# Designing a minibinder against TnpB

The starting design is a 66-residue minibinder with a helix and three strands. It sits against TnpB, an IS200/IS605 family transposase accessory protein from Oscillatoriophycideae. All structures and binding effects here are predicted by computer, not measured in a laboratory.

Target sequence: MRNIVCQVVKLAEFFECAIAIESLNFSNKKAKMSGYCKVYNEMLVLLSTRMFRETLESRCRRFGVELIKVNPAFTSVIGMINYMSKYGLNSGTAAALVIGRRALKLSEKIPQCLLRPEDVNKHDWSHWRRVASFIKLHRIRRTQLFQWRKALEGIRCP

Starting binder sequence: NEIKKKLEKFLKENPDFKKMADFEGKIDIPLVPKKKNGKKVVIIIIQIEDGKMEIRVIEEEVEEEQ

Computed backbone of the complex, before any changes:
Amino acid sequence: MRNIVCQVVKLAEFFECAIAIESLNFSNKKAKMSGYCKVYNEMLVLLSTRMFRETLESRCRRFGVELIKVNPAFTSVIGMINYMSKYGLNSGTAAALVIGRRALKLSEKIPQCLLRPEDVNKHDWSHWRRVASFIKLHRIRRTQLFQWRKALEGIRCP
Amino acid sequence: NEIKKKLEKFLKENPDFKKMADFEGKIDIPLVPKKKNGKKVVIIIIQIEDGKMEIRVIEEEVEEEQ
Repeated sequence: MRNIVCQVVKLAEFFECAIAIESLNFSNKKAKMSGYCKVYNEMLVLLSTRMFRETLESRCRRFGVELIKVNPAFTSVIGMINYMSKYGLNSGTAAALVIGRRALKLSEKIPQCLLRPEDVNKHDWSHWRRVASFIKLHRIRRTQLFQWRKALEGIRCP
Repeated sequence: NEIKKKLEKFLKENPDFKKMADFEGKIDIPLVPKKKNGKKVVIIIIQIEDGKMEIRVIEEEVEEEQ
């Protein structure tokens, strides 16, 4: 754990970059994990991620590397919809890209086809909350991405 | 291009950088520039899986003013 964190911080220093991570205050990892696959494997990944973050926070503090904590809300759905195909990323890397963009205070626009007319004056966050809720309610998986896009586009009557 | 050259130099000077087997799991860590210059943004993502590191560089044009 410490060796990996050391190298991450070393790379950040070399490129004169800040490191962006999810804020723990907004994360509800337990609720995300329930109802999915093998609980044991998911718990091991979650524990390792927590240990990594705690070690990273400590080392950034010691060595003066800026650590930017952002609200992780909707980062997975934004990544899947906007960035997986655009950059050829897997879902985890796409979510990390959204975390980095949020650290730079870049907004995330919902695709025009997913925007409802009654919502046009609402904040971007409201749109992403609606889309994320729809995906959760209908239990749409990544392998079903094409189907949810059609459902969310709502599809207009021809 | 300049970032790819710096990365190659870093990896030559740190040959053991990618040989890390003390982490089980998968995590992606974004590195972001401390200062914004112009309308282009470069985000570096460190992909860590089973103690192995890979680096992805993503360049974007900025759509918003700060």

The binder's helix lies against target F14 and F15, and its first strand pairs with target A18 and A20. Its other strands reach target Y87, T93, L97 and R101. Each candidate mutates the best design so far and is compared with it.

## Candidate 1

Problem: Binder loop residue F17 touches target Q7 and L11. Binder V32 pairs with the backbone of target A18 and touches G100 and L104. What affinity change is expected from F17H and V32Y?

Solution: A large predicted decrease. The binder shifts, H17 only grazes target Q7, and Y32 leaves the strand pairing for target Y87 and L97. Tyrosine may be too bulky for valine's place, though histidine's polarity could also contribute.

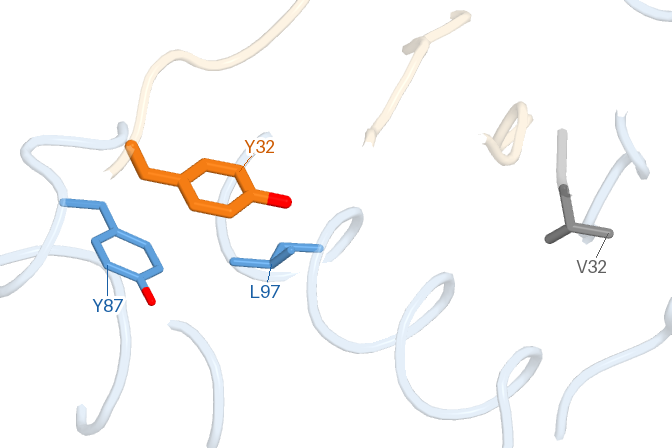
V32Y near target Y87 and L97, with the old binder overlaid on the new pose (old side chain gray, new orange, target blue). Each close-up shows one of several predicted models, with close polar atoms joined by dashes; some don't hold up in repeat predictions, and the text doesn't count them.

## Candidate 2

Problem: Binder F10, in the helix, contacts target K10, L11 and F14, while binder K26 grazes target N90. Say we make F10Y and K26E. Gain, loss, or no real change?

Solution: No real change is predicted. Y10 keeps the same partners, probably because the ring remains, and E26 makes no lasting contact.

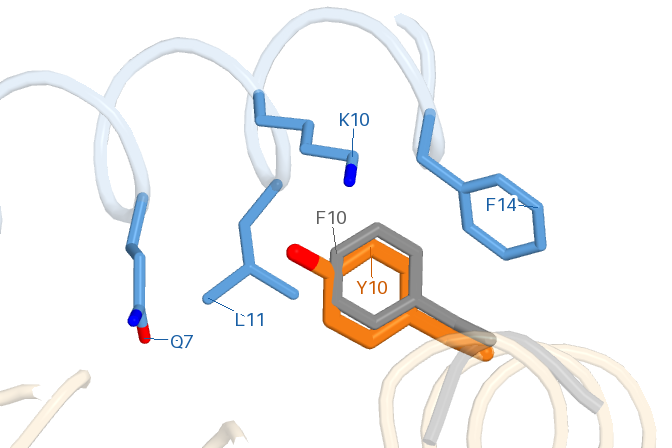
F10Y beside target K10, L11 and F14.

## Candidate 3

Problem: Binder E60, in the third strand, hydrogen-bonds to target Y87 and forms a salt bridge with R101. Binder E64 hydrogen-bonds to target S107. Claim: E60D with E64M leaves binding about equal. True or false?

Solution: True, in the prediction. The shorter D60 keeps both polar interactions. M64 lets go of target S107, which suggests that link is dispensable.

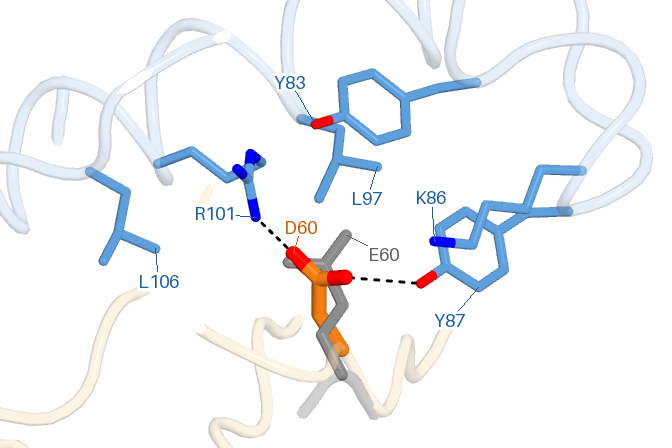
E60D with target Y87 and R101.

## Candidate 4

Problem: Binder M20 touches target I4. Binder P30, in the first strand, pairs with target A20 and touches A96, I99 and G100. Will the M20A and P30G variant bind worse?

Solution: No, it is predicted to bind better, and both mutations carry forward. Binder A20 still reaches target I4, and G30 keeps the backbone bond while shedding proline's other contacts. Binder F17 gains a backbone hydrogen bond to target Q7. Less bulk may let the binder settle, but neither mutation is tested alone.

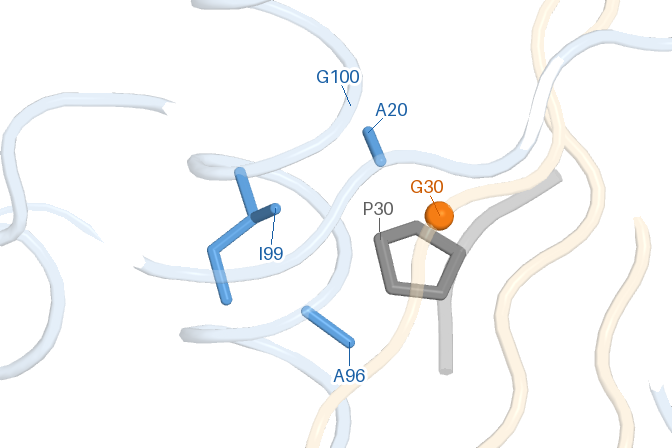
P30G with target A20, A96, I99 and G100.

## Candidate 5

Problem: In the binder's helix, I3 touches target F15, and K6 touches F14 and F15. Can I order I3N with K6R without losing binding?

Solution: Yes, predicted binding holds steady. R6 adds a hydrogen bond to the target F14 backbone, while N3 hardly reaches F15. The effects may be small or may cancel.

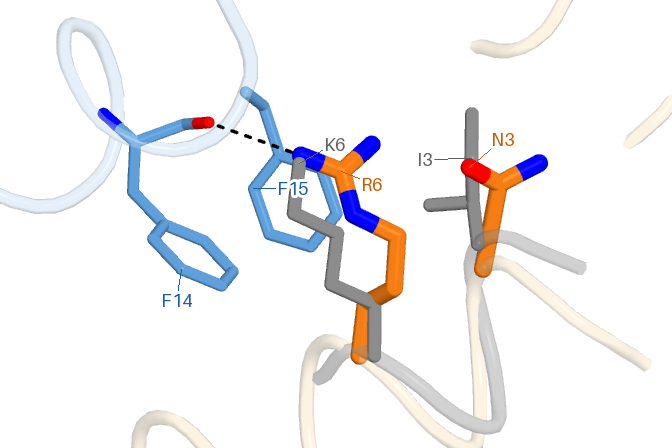
K6R and I3N beside target F14 and F15.

## Candidate 6

Problem: Binder F23 contacts target M1, I4, S48 and F52. Binder I48 touches target I4 and F52, and binder M53 grazes target Q7 and V8. Describe the affinity change from F23I, I48L and M53Y.

Solution: Predicted affinity holds steady. I23 keeps only target F52, L48 keeps both partners, and Y53 finds no lasting one. This greasy patch seems to accept different hydrophobic shapes.

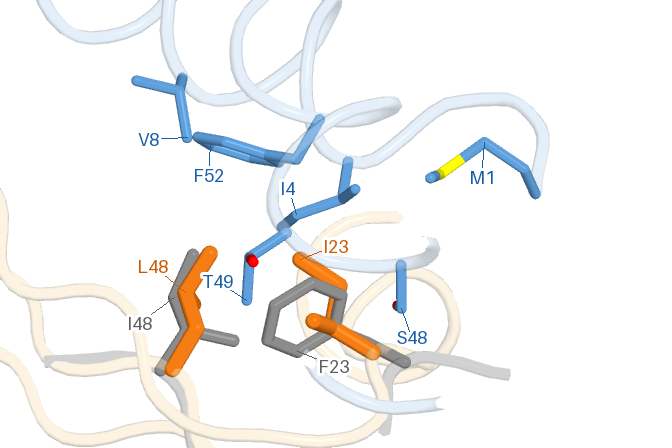
F23I and I48L near target M1, I4, S48 and F52.

## Candidate 7

Problem: Binder loop residue G25 skims target V45, and binder K34 touches target C17. What affinity change is expected from G25L and K34S?

Solution: A predicted decrease. S34 bonds to the target E16 backbone. L25 reaches target M1, I4, S48 and F52, while binder F23 loses I4 and S48. Leucine may simply compete with F23 for space.

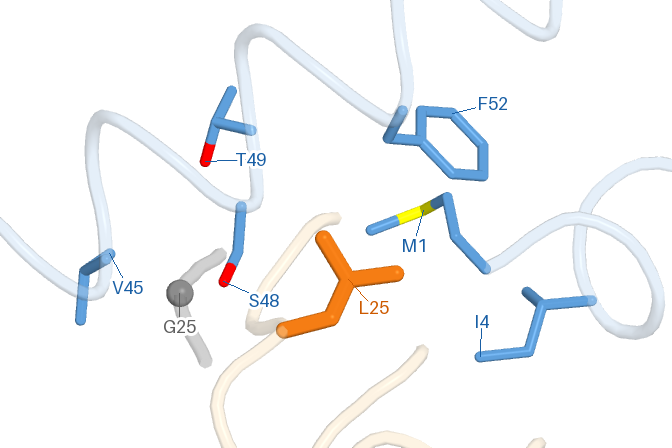
G25L with target M1, I4, S48 and F52.

## Candidate 8

Problem: Binder I27 rests against target T49 and F52, and binder P33, just past the first strand, against target L104. Say we make I27T and P33I. Gain, loss, or no real change?

Solution: A predicted loss. T27 keeps only target F52, and I33 turns toward F15 and C17. Reduced hydrophobic coverage or the loss of proline's rigidity could be responsible.

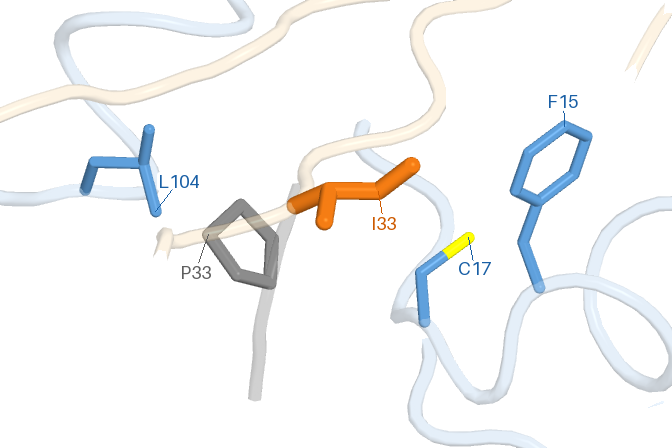
P33I with target F15, C17 and L104.

## Candidate 9

Problem: In the binder's first strand, D28 touches target A96, I29 contacts V8, I21 and F52, and G30 pairs with target A20. Claim: D28N, I29V and G30V together leave binding about equal. True or false?

Solution: False; predicted binding is worse. N28 keeps its partner, V29 loses target I21, and V30 adds A96 and G100. Valine may underfill position 29 or crowd position 30.

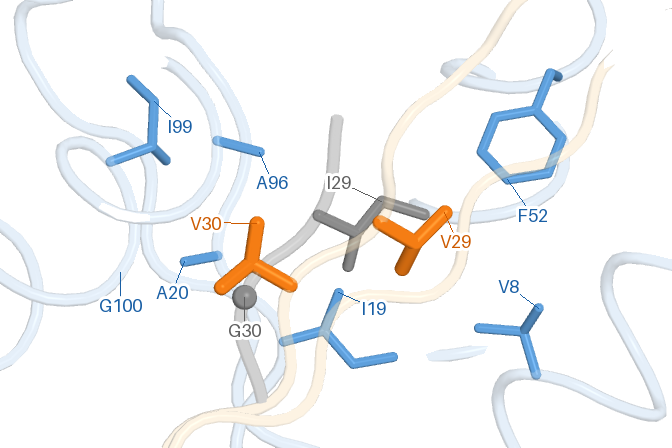
G30V and I29V near target V8, A20, F52, A96 and G100.

## Candidate 10

Problem: Binder K6 touches target F14 and F15, and binder K18 has no regular partner. Binder I45, in the second strand, contacts target L89, T93, A96 and L97. Will K6R, K18Q and I45V weaken binding?

Solution: No, predicted binding improves, and all three carry forward. R6 bonds to the target F14 backbone, Q18 stays free, and V45 gives up only L89. Binder D22 and Q47 gain hydrogen bonds to target M1 and N90. Valine may fit more comfortably, but the credit cannot be divided.

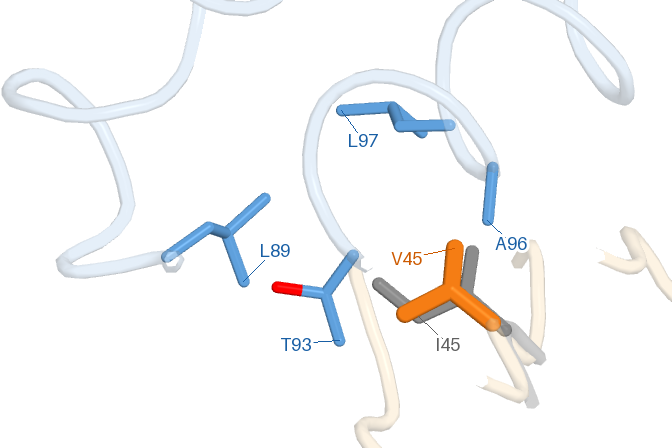
I45V with target L89, T93, A96 and L97.

## Candidate 11

Problem: Binder L7 touches target F15, binder F17 contacts Q7 and L11, and binder I58 meets Y87, L89 and L97. Can I order L7E, F17L and I58S without losing binding?

Solution: No, predicted binding drops sharply. E7 and L17 lose their contacts, and S58 only brushes target Y87 and L97. Weakening three hydrophobic contacts at once probably explains it.

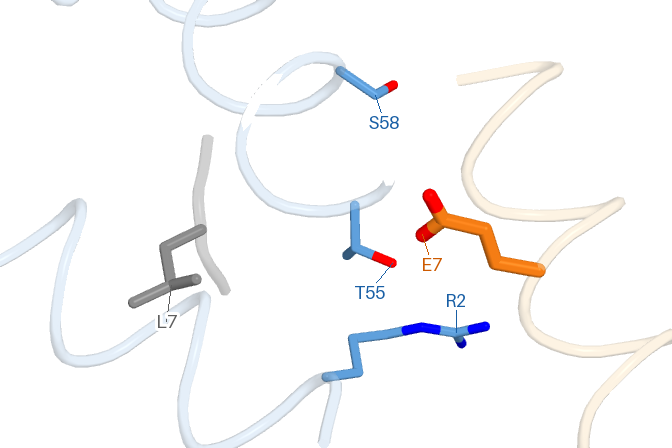
L7E with target R2, T55 and S58, the old binder overlaid on the new pose.

## Candidate 12

Problem: Binder I3 and I44 both touch target F15, and binder A20 touches target I4. Describe the affinity change from I3L, A20V and I44A.

Solution: Predicted affinity falls. L3 and V20 keep their partners, but A44 and binder R6 lose target F15. Leaving that ring less covered is a plausible cause.

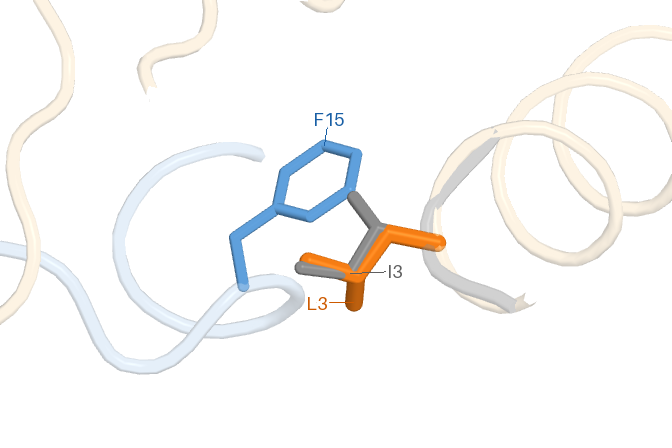
I3L beside target F15.

## Candidate 13

Problem: Binder I29 nestles among target V8, I21 and F52, while binder E60 bonds to target Y87 and R101. What affinity change is expected from I29K and E60M?

Solution: A large predicted decrease. The binder moves and K29 loses its contacts. M60 touches target Y87, L97 and R101 without the hydrogen bond or salt bridge. A charge likely suits the greasy site poorly, and losing the acid may add to the cost.

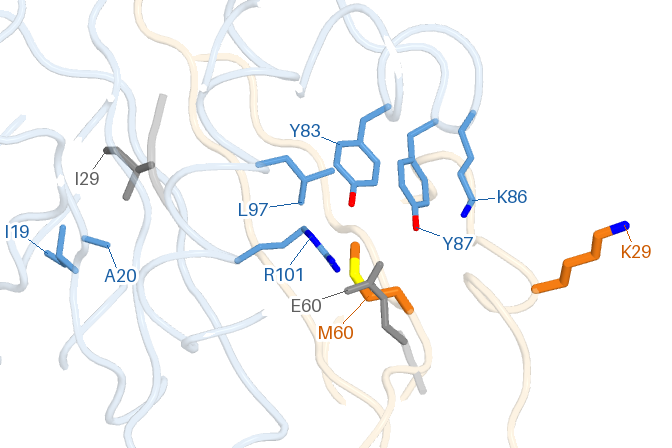
E60M and I29K with target I19, A20, Y87, L97 and R101.

## Candidate 14

Problem: Binder F10 touches target L11 and F14, and the backbone of binder loop residue E24 bonds to target S48. Say we make F10Y and E24F. Gain, loss, or no real change?

Solution: A predicted loss. Both positions keep their contacts, and binder F23 loses only target T49, so contacts explain little. F10Y appeared in the neutral candidate 2, which casts suspicion on E24F without proving it.

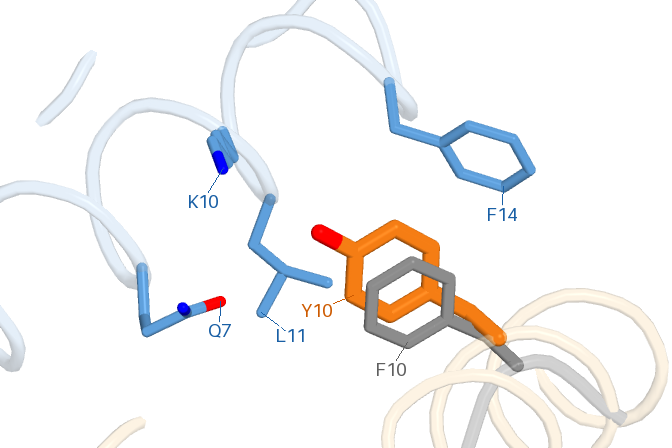
F10Y near target Q7, K10, L11 and F14.

## Candidate 15

Problem: Binder E24 bonds to target S48, binder D28 touches G92 and A96, and binder I29 contacts V8, I21 and F52. Claim: E24L, D28H and I29R together leave binding about equal. True or false?

Solution: False; predicted binding is far worse. The binder docks differently, with L24 and H28 at target F15 and R29 without a stable partner. As in candidate 13, a charge at position 29 may disrupt the fit.

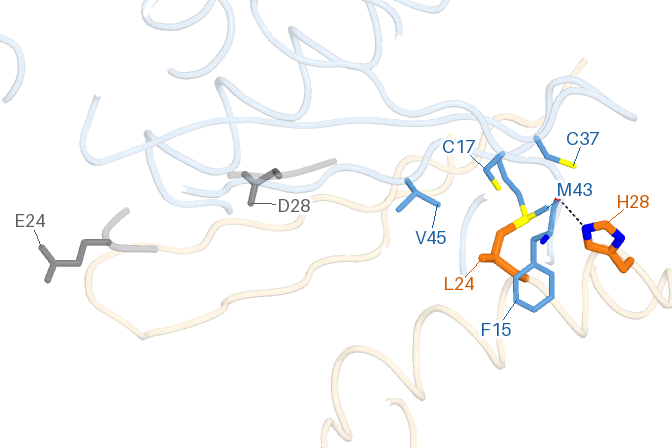
D28H and E24L near target F15 and M43, the old binder overlaid on the new pose.

## Candidate 16

Problem: Binder R6 contacts target F14 and F15, binder G30 pairs with target A20, and binder V45 touches T93, A96 and L97. Will R6K, G30A and V45I weaken binding?

Solution: Yes, predicted binding is worse. All three keep their contacts, but binder F23 loses target T49 and F52, and binder E24 loses its bond to S48. Extra bulk at position 30 or 45 may nudge that loop away.

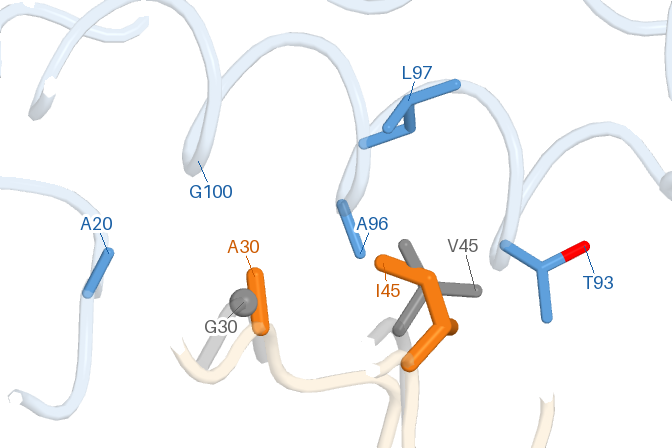
G30A and V45I with target A20, T93, A96, L97 and G100.

## What this target wants

The best design overall is candidate 10, carrying K6R, K18Q, M20A, P30G and I45V. It is predicted to bind better than the start, with a confidently modelled interface.

Final binder sequence: NEIKKRLEKFLKENPDFQKAADFEGKIDIGLVPKKKNGKKVVIIVIQIEDGKMEIRVIEEEVEEEQ

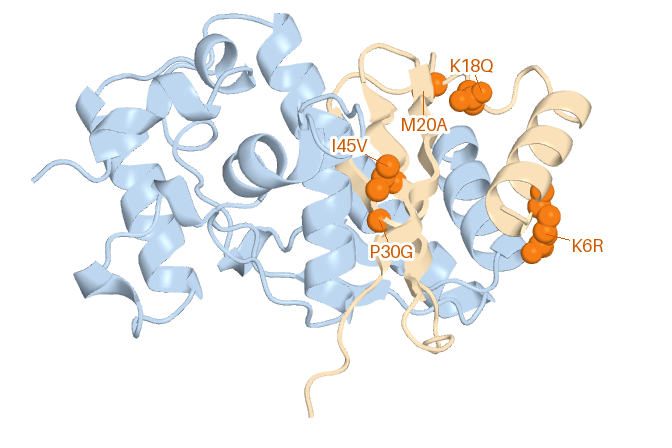
The final complex, with target pale blue, binder pale orange and side chains that differ from the start as orange spheres.

Because mutations come in groups, advice on single positions is inference. The predictions favor a binder strand paired with target A18 and A20, with glycine at position 30, valine at 32, and hydrophobic I29 and L31 alongside. Small side chains at binder positions 20 and 45 accompany the predicted gains.

They also favor hydrophobic cover from binder L7 and I44 on target F15, binder F17 on L11, binder F23 and I27 on F52, and binder I58 on L97. Binder position 10 accepts phenylalanine or tyrosine, and position 60 suits either acid facing target Y87 and R101.

The predictions argue against positive charge at binder position 29, added bulk at 25, 30 or 32, hydrophobic replacements for E24, and stripping away several hydrophobic contacts together.